# Fitting an antibody around a tyrosine on a DUF6415 protein

A tyrosine on a helix sat at the centre of this binding site, surrounded by loops from both chains of an antibody Fv. It belonged to the target, a DUF6415 family natural product biosynthesis protein from Streptomyces.

Target sequence: MNAADCPRPPSRLPALMTGDIPPLDLVTIRATARRALTERPQAMPRAEEIREITLTLRGHLELMLTEARERDGQEPGTTQWYRWTALIERTRTELDTGSGSGLYSAFTHMQALARTTNALVDFLDE

Starting antibody: VH: QVQLQQSGPRLVRPSQTLSLTCAISGDSITNENVLWSWIRQSPSRGLEWLGRTFYYGRWNNDYAVSVKSRITVNPDTSRNQFTLQLNSVTPEDTALYYCARLKLLFYGFAFDYWGQGTLVTVSS VL: QSALTQPASVSGSPGQSITISCTGTSSDIGFSDFVTWYQQHPDKAPKVLLYYVNIRASGVSSRFSGSKSGNTASLTISGLQAEDQADYHCSSLDSNGLDVFGGGTKLTVL

Predicted structure:
Amino acid sequence: MNAADCPRPPSRLPALMTGDIPPLDLVTIRATARRALTERPQAMPRAEEIREITLTLRGHLELMLTEARERDGQEPGTTQWYRWTALIERTRTELDTGSGSGLYSAFTHMQALARTTNALVDFLDE
Amino acid sequence: QVQLQQSGPRLVRPSQTLSLTCAISGDSITNENVLWSWIRQSPSRGLEWLGRTFYYGRWNNDYAVSVKSRITVNPDTSRNQFTLQLNSVTPEDTALYYCARLKLLFYGFAFDYWGQGTLVTVSS
Amino acid sequence: QSALTQPASVSGSPGQSITISCTGTSSDIGFSDFVTWYQQHPDKAPKVLLYYVNIRASGVSSRFSGSKSGNTASLTISGLQAEDQADYHCSSLDSNGLDVFGGGTKLTVL
């Protein structure tokens, strides 16, 4: 058996709900993560900016998790299934975790959310 | 607290079937976040994963290539347990047999609970 | 024959650091970061030390660390202590999602 022949889960998240709920905008979601991960050679972002980006990333992650729970068709027990399952658990854990106290802790948390956002978008684009 | 309790015979004759049972307490065999596995250990081969059963939308089974033609792992939901059947055993199947739970952790998976182990000897 | 290759034994003196290697292929260790290390004391079942290459399980000392390069994963134990004397096993998920184990390494603390 060849690993390249293993089925992959269907990528159904961009083709979303009808009616009043807009589809996921993975381009905008990825851009927000990029903003959070952009190097800042002189100083930390202001606390206001960290809070704004964090709130936006949390909203994006909640939307992607909601759509992800409706996915079907992945082959249980395959490596792709393991990667997907671990990413979902990581995402839920990070969303349940507070930013801690202090600017550095809030910044580190924001960047963790951004890295998880990129991973989830990458997985959804596969 | 999760506990895995093993039972089954410790001496099996060549060509017969080795059968072991793993009873689960503190978790459900239908927990969709875990996989239920059999692993054996011998001095010459170390730890050897044999196979698994798990519930994810439906019952799923996977077996190691080395034993795939001889192994069956079955769940028993009414007793919250799972079994190993290994057919046509030879002395090469002599080993310490464990059942174990593979659990989703933060970034990956690990066997976090193991049964107490059953030393099975295959001999005339 | 184990799917992953570990040295049969290593030894070290208290306070020293040691490293145990686990070598596989591009179809297991080299395929993903689902690499786990277990510690096993005599007559006991294995216990999780590290998972996902280098994340310590709950309650595991920071003296234990892990890394991976190519097809080889490594477990490093710093500040060696007598209770570290045990067998150490690596595992990986292969490209088909099946578990594979190393042959085990016996660590002797001198």
């Amino acid at each position: 058996m060849n690993a390249a022949d293993c089925p992959r889960p269907p990528s159904r998240l961009p083709a979303l709900m009808t009616g009043d709920i807009p589809p996921l905008d993975l381009v905008t979601i990825r851009a927000t993560a990029r903003r959070a991960l952009t190097e800042r050679p002189q100083a930390m972002p202001r606390a206001e900016e960290i809070r704004e980006i964090t709130l936006t990333l949390r909203g994006h992650l909640e939307l992607m998790l909601t759509e992800a729970r409706e996915r079907d068709g992945q082959e249980p027990g395959t490596t792709q299934w393991y990667r997907w399952t671990a990413l979902i658990e990581r995402t839920r854990t990070e969303l349940d975790t507070g930013s801690g106290s202090g600017l550095y802790s809030a910044f580190t948390h924001m960047q963790a959310l951004a890295r998880t956002t990129n991973a989830l978008v990458d997985f959804l684009d596969e | 607290q999760v506990q895995l309790q093993q039972s089954g015979p410790r001496l099996v004759r060549p060509s017969q079937t080795l059968s072991l049972t793993c009873a689960i307490s503190g978790d459900s065999i239908t927990n969709e976040n875990v996989l239920w596995s059999w692993i054996r250990q011998s001095p010459s081969r170390g730890l050897e994963w044999l196979g698994r059963t798990f519930y994810y939308g439906r019952w799923n089974n996977d077996y190691a290539v080395s034993v795939k033609s001889r192994i069956t792992v079955n769940p028993d939901t009414s007793r919250n347990q799972f079994t190993l059947q290994l057919n046509s055993v030879t002395p090469e199947d002599t080993a310490l047999y464990y059942c174990a739970r593979l659990k989703l952790l933060f970034y990956g998976f690990a066997f976090d609970y193991w049964g107490q182990g059953t030393l099975v000897t295959v001999s005339s | 024959q184990s799917a992953l290759t570990q040295p049969a034994s290593v030894s070290g003196s208290p306070g020293q650091s040691i490293t145990i290697s686990c070598t596989g292929t591009s179809s297991d260790i080299g395929f993903s970061d689902f690499v786990t290390w277990y510690q096993q004391h005599p007559d006991k079942a294995p216990k999780v030390l590290l998972y996902y290459v280098n994340i310590r399980a709950s309650g595991v000392s920071s003296r234990f660390s892990g890394s991976k390069s190519g097809n080889t994963a490594s477990l490093t134990i710093s500040g060696l202590q007598a209770e570290d004397q045990a067998d150490y096993h690596c595992s990986s998920l292969d490209s088909n999602g099946l578990d594979v184990f190393g042959g085990g390494t016996k660590l002797t603390v001198l």

Nothing here was measured experimentally: the structures and binding effects were all computed predictions.

Antibody residues are marked heavy or light and numbered sequentially along each chain. Unmarked residues, like that tyrosine, Y82, are the target's. Each trial was compared with the reference, the best design up to that point.

## 1. Heavy L104→I and light F31→R

Heavy L104, in CDR-H3, lay against T85, A86 and E89. Light F31, in CDR-L1, touched T79 and made a backbone hydrogen bond to R83. The variant scored below the reference and was dropped. It could not be placed reliably on the target, leaving no contacts to explain why.

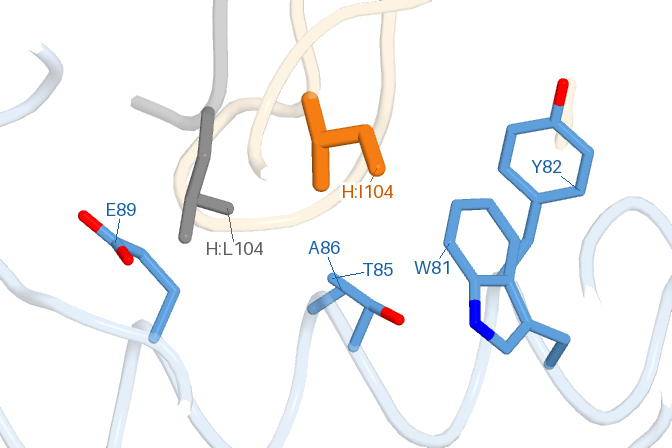
Heavy L104→I near W81, Y82, T85, A86 and E89, with the old side chain gray, the new one orange and target residues blue. In every panel, a dashed line is a polar contact in that particular model; the discussion ignores those that don't recur across predictions.

## 2. Heavy F106→P and light S32→N

Heavy F106, in CDR-H3, rested on R90, T93 and E94, while light S32, in CDR-L1, grazed R83. The predicted effect was strongly positive, and both replacements entered the reference.

The proline met E89 and T93, and the asparagine brushed T79. Heavy L104 lost its contact with A86, and light F31 its bond to R83. Proline may have stiffened the loop in a useful shape, but neither replacement could be credited alone.

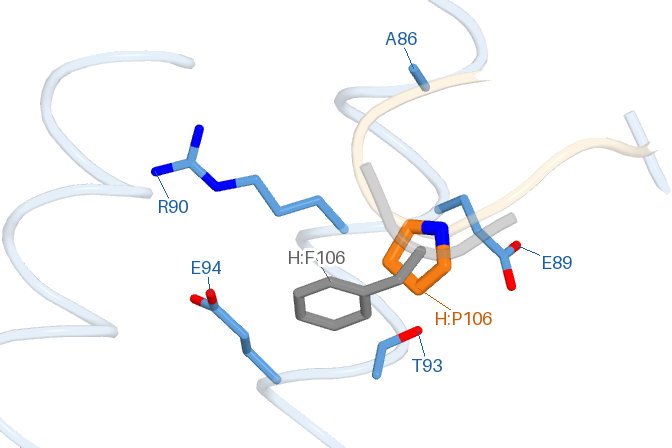
Heavy F106→P beside A86, E89, R90, T93 and E94.

## 3. Heavy F109→P

Further along CDR-H3, heavy F109 contacted Y82 and T85. Proline scored above the reference and was kept.

The smaller ring still touched Y82. Heavy L104 gained W81 and Y82 while leaving E89, heavy P106 lost T93, and heavy Y107 lost its hydrogen bond to E94. A closer fit around the target's aromatic pair probably outweighed those outer contacts.

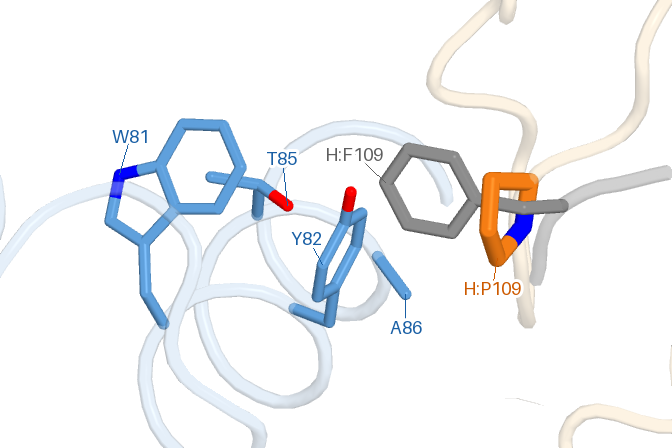
Heavy F109→P with W81, Y82, T85 and A86.

## 4. Heavy G108→R

Heavy G108, in CDR-H3, only skimmed A86. Arginine had a large negative predicted effect and was discarded. No dependable model of the complex emerged. There may have been too little room for a side chain, or the loop may have needed glycine's backbone freedom.

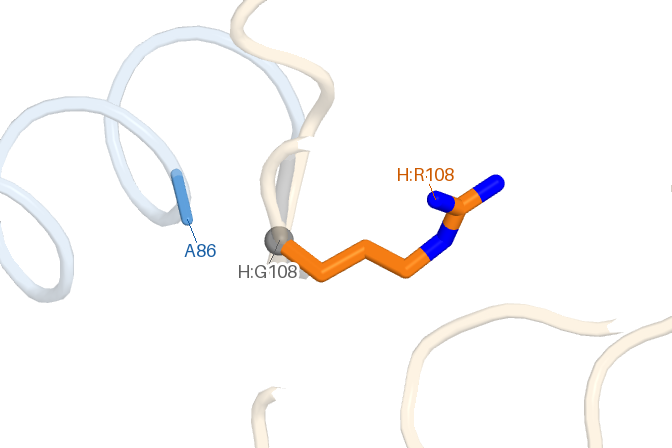
Heavy G108→R near A86, with the variant laid onto the earlier design's pose.

## 5. Light F31→R and light F34→S

In CDR-L1, light F31 leaned on T79, and light F34 on Y82 and R83. This pair scored far below the reference, which stayed in place. Neither new residue held a stable contact with the target, so the loss of aromatic surface was a likely cause.

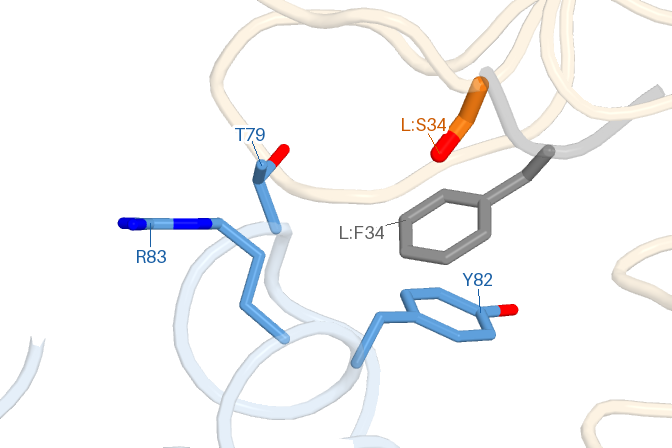
Light F34→S facing T79, Y82 and R83.

## 6. Heavy L104→I

By now, heavy L104 sat against W81, Y82 and T85. The predicted effect of isoleucine was positive, making this variant the reference.

It kept those neighbours and added A86. Heavy P106 regained T93, although light S95 lost a backbone hydrogen bond to T79. Isoleucine branches closer to the backbone than leucine, which may have fitted the helix better. In trial 1, it had come with another replacement and a loop lacking the new prolines.

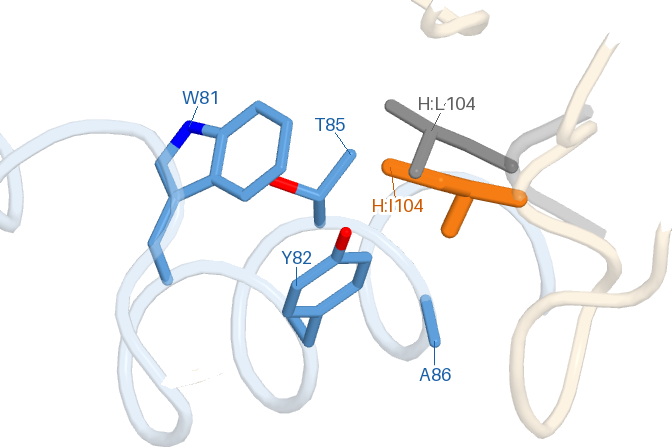
Heavy L104→I against W81, Y82, T85 and A86.

## 7. Heavy P109→D and light N32→D

Heavy P109 pressed against Y82, while light N32 made glancing contact with T79 and R83. With both aspartates, the design scored far below the reference and was set aside.

Light D32 formed a salt bridge with R83, but heavy D109 hardly reached Y82. Losing proline's shape and putting a charge beside the aromatic core plausibly cost more than the bridge returned.

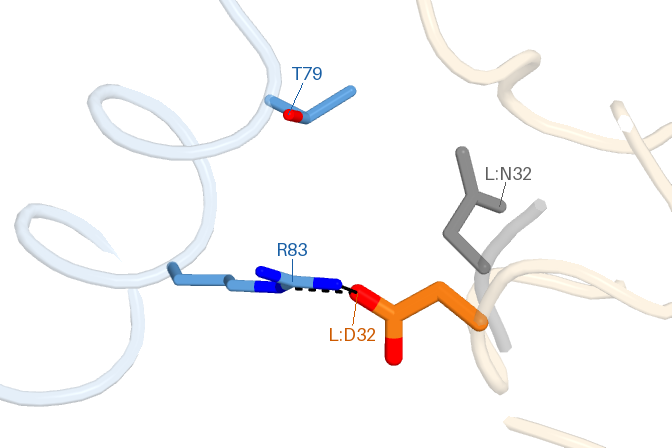
Light N32→D with T79 and R83.

## 8. Heavy P106→W and light F34→W

Heavy P106 lay along E89, R90 and T93, and light F34 covered Y82 and R83. The predicted effect was strongly negative, so neither tryptophan was retained.

Heavy W106 held only R90, and heavy Y107 lost both its packing and its hydrogen bond there. Light W34 kept the old contacts and added T79. This suggested that bulk had disturbed CDR-H3, though the replacements were not separated.

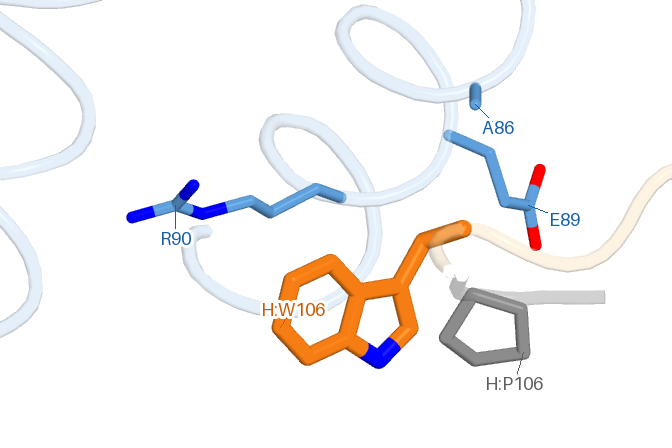
Heavy P106→W near A86, E89 and R90, with the old binder laid onto the new pose.

## 9. Heavy G108→Y

Tyrosine took the place of heavy G108, which lightly touched A86. It scored far below the reference and went no further. As with arginine, the binding geometry was uncertain. Similar results from such different side chains pointed to size or backbone shape more than charge.

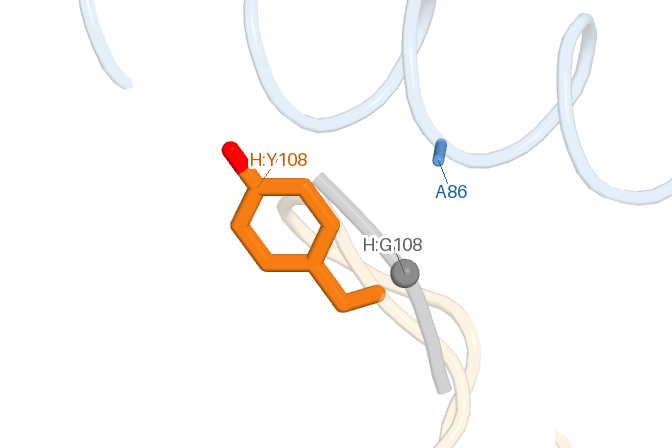
Heavy G108→Y near A86, with the variant laid onto the earlier design's pose.

## 10. Light N96→S

Light N96, in CDR-L3, brushed the target loop at G77 and T78. The predicted effect was neutral, and the reference stood. Serine skimmed the same residues and T79. Contacts gained elsewhere, including the light S95 backbone bond to T79, brought no evident benefit.

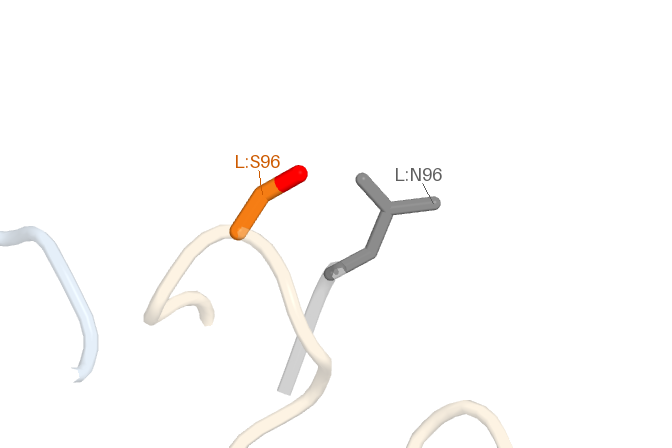
Light N96→S, with no target residue close enough to draw.

## 11. Light F31→R

The ring of light F31 rested on T79. Arginine scored about level with the reference and was not adopted.

It made a backbone hydrogen bond to R83, while light F34 picked up T79 and light D94 lost its bond there. This tolerance made light F34→S the likelier problem in trial 5, although the reference had since changed. It also suggested that trial 1 reflected the pairing or the earlier background.

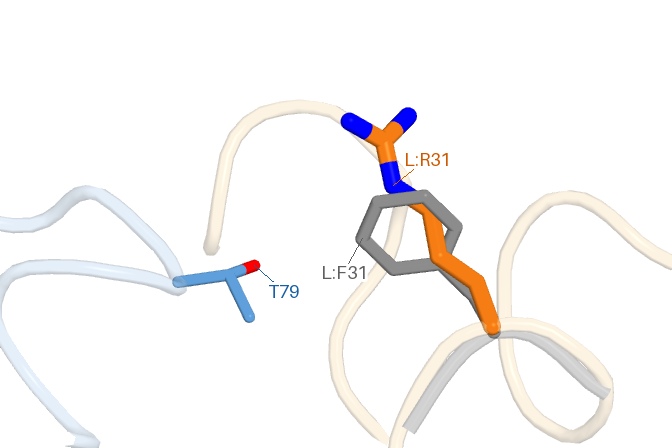
Light F31→R beside T79.

## 12. Heavy N60→M

Heavy N60, in CDR-H2, contacted P76. Methionine had essentially no predicted effect, so asparagine stayed. The new side chain met the same proline, suggesting little preference here between polar and nonpolar contact.

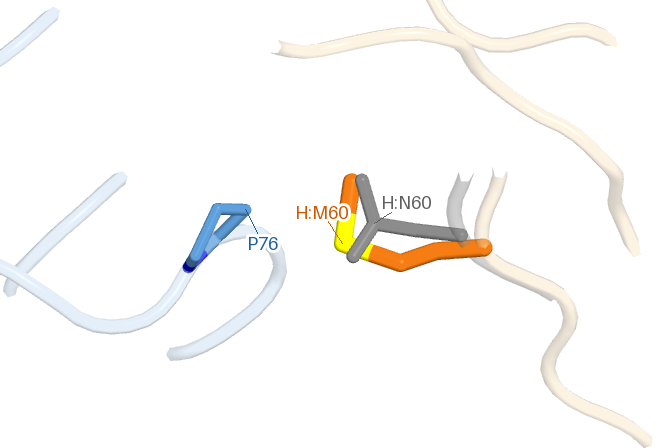
Heavy N60→M next to P76.

## 13. Light S95→A

In CDR-L3, light S95 just reached T79. Alanine scored roughly even, leaving the reference unchanged. It hydrogen-bonded to T79 through its backbone, so the serine hydroxyl appeared dispensable.

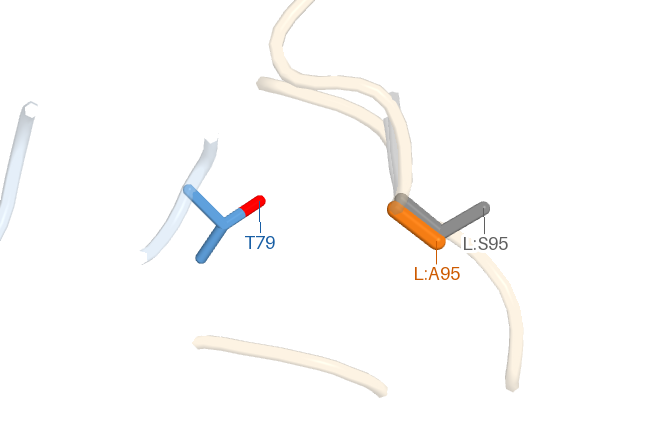
Light S95→A alongside T79.

## 14. Heavy Y56→M and heavy L105→S

Heavy Y56, in CDR-H2, nestled against P76 and W81, while heavy L105, in CDR-H3, grazed A86 and E89. Together the replacements had a negative predicted effect and were rejected.

Both positions kept their neighbours, but heavy N60 lost P76 and heavy Y107 lost its hydrogen bond to R90. Those losses may have outweighed new contacts from heavy F54 to G77 and light F31 to R83.

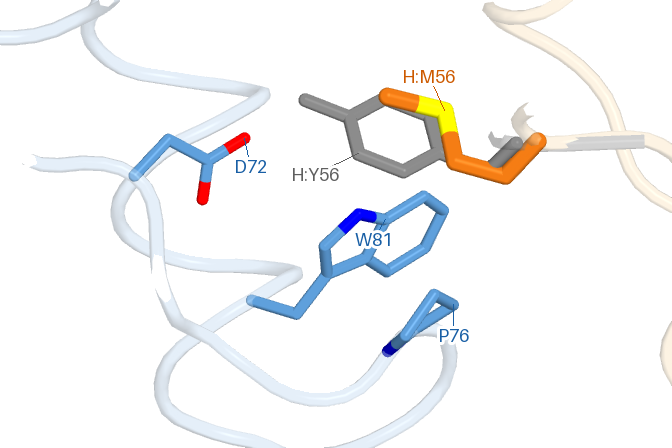
Heavy Y56→M among D72, P76 and W81.

## What this target wants from a binder

The best design came from trial 6 and scored far above the start. It carried heavy L104→I, heavy F106→P, heavy F109→P and light S32→N.

Final antibody: VH: QVQLQQSGPRLVRPSQTLSLTCAISGDSITNENVLWSWIRQSPSRGLEWLGRTFYYGRWNNDYAVSVKSRITVNPDTSRNQFTLQLNSVTPEDTALYYCARLKILPYGPAFDYWGQGTLVTVSS VL: QSALTQPASVSGSPGQSITISCTGTSSDIGFNDFVTWYQQHPDKAPKVLLYYVNIRASGVSSRFSGSKSGNTASLTISGLQAEDQADYHCSSLDSNGLDVFGGGTKLTVL

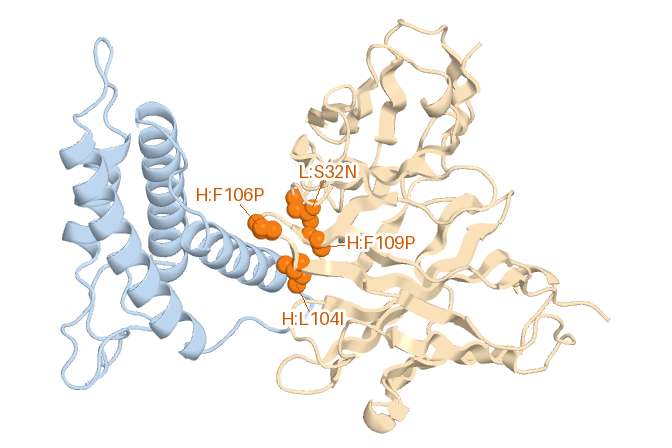
The final complex, with the target pale blue, the binder pale orange and side chains that differ from the start as orange spheres.

The predictions favored a nonpolar enclosure for Y82, built from heavy L35, L102, I104 and P109 and light F34 and L93, with a hydrogen bond from heavy R52. The aromatic rings of heavy F54 and Y56 covered P76 and W81, and the backbone of light D94 held T79.

Along the helix, they favored compact CDR-H3 residues: isoleucine at heavy 104, glycine at heavy 108, proline at heavy 109 and, on paired evidence only, proline at heavy 106. Heavy Y107 hydrogen-bonded to R90, and heavy N33 to E89. Heavy 60 and light 31, 95 and 96 tolerated the single replacements tried.

They disfavored large side chains at heavy 108. Paired trials also argued against aspartate at heavy 109, tryptophan at heavy 106, serine at light 34 and changes that pulled heavy Y107 away from R90.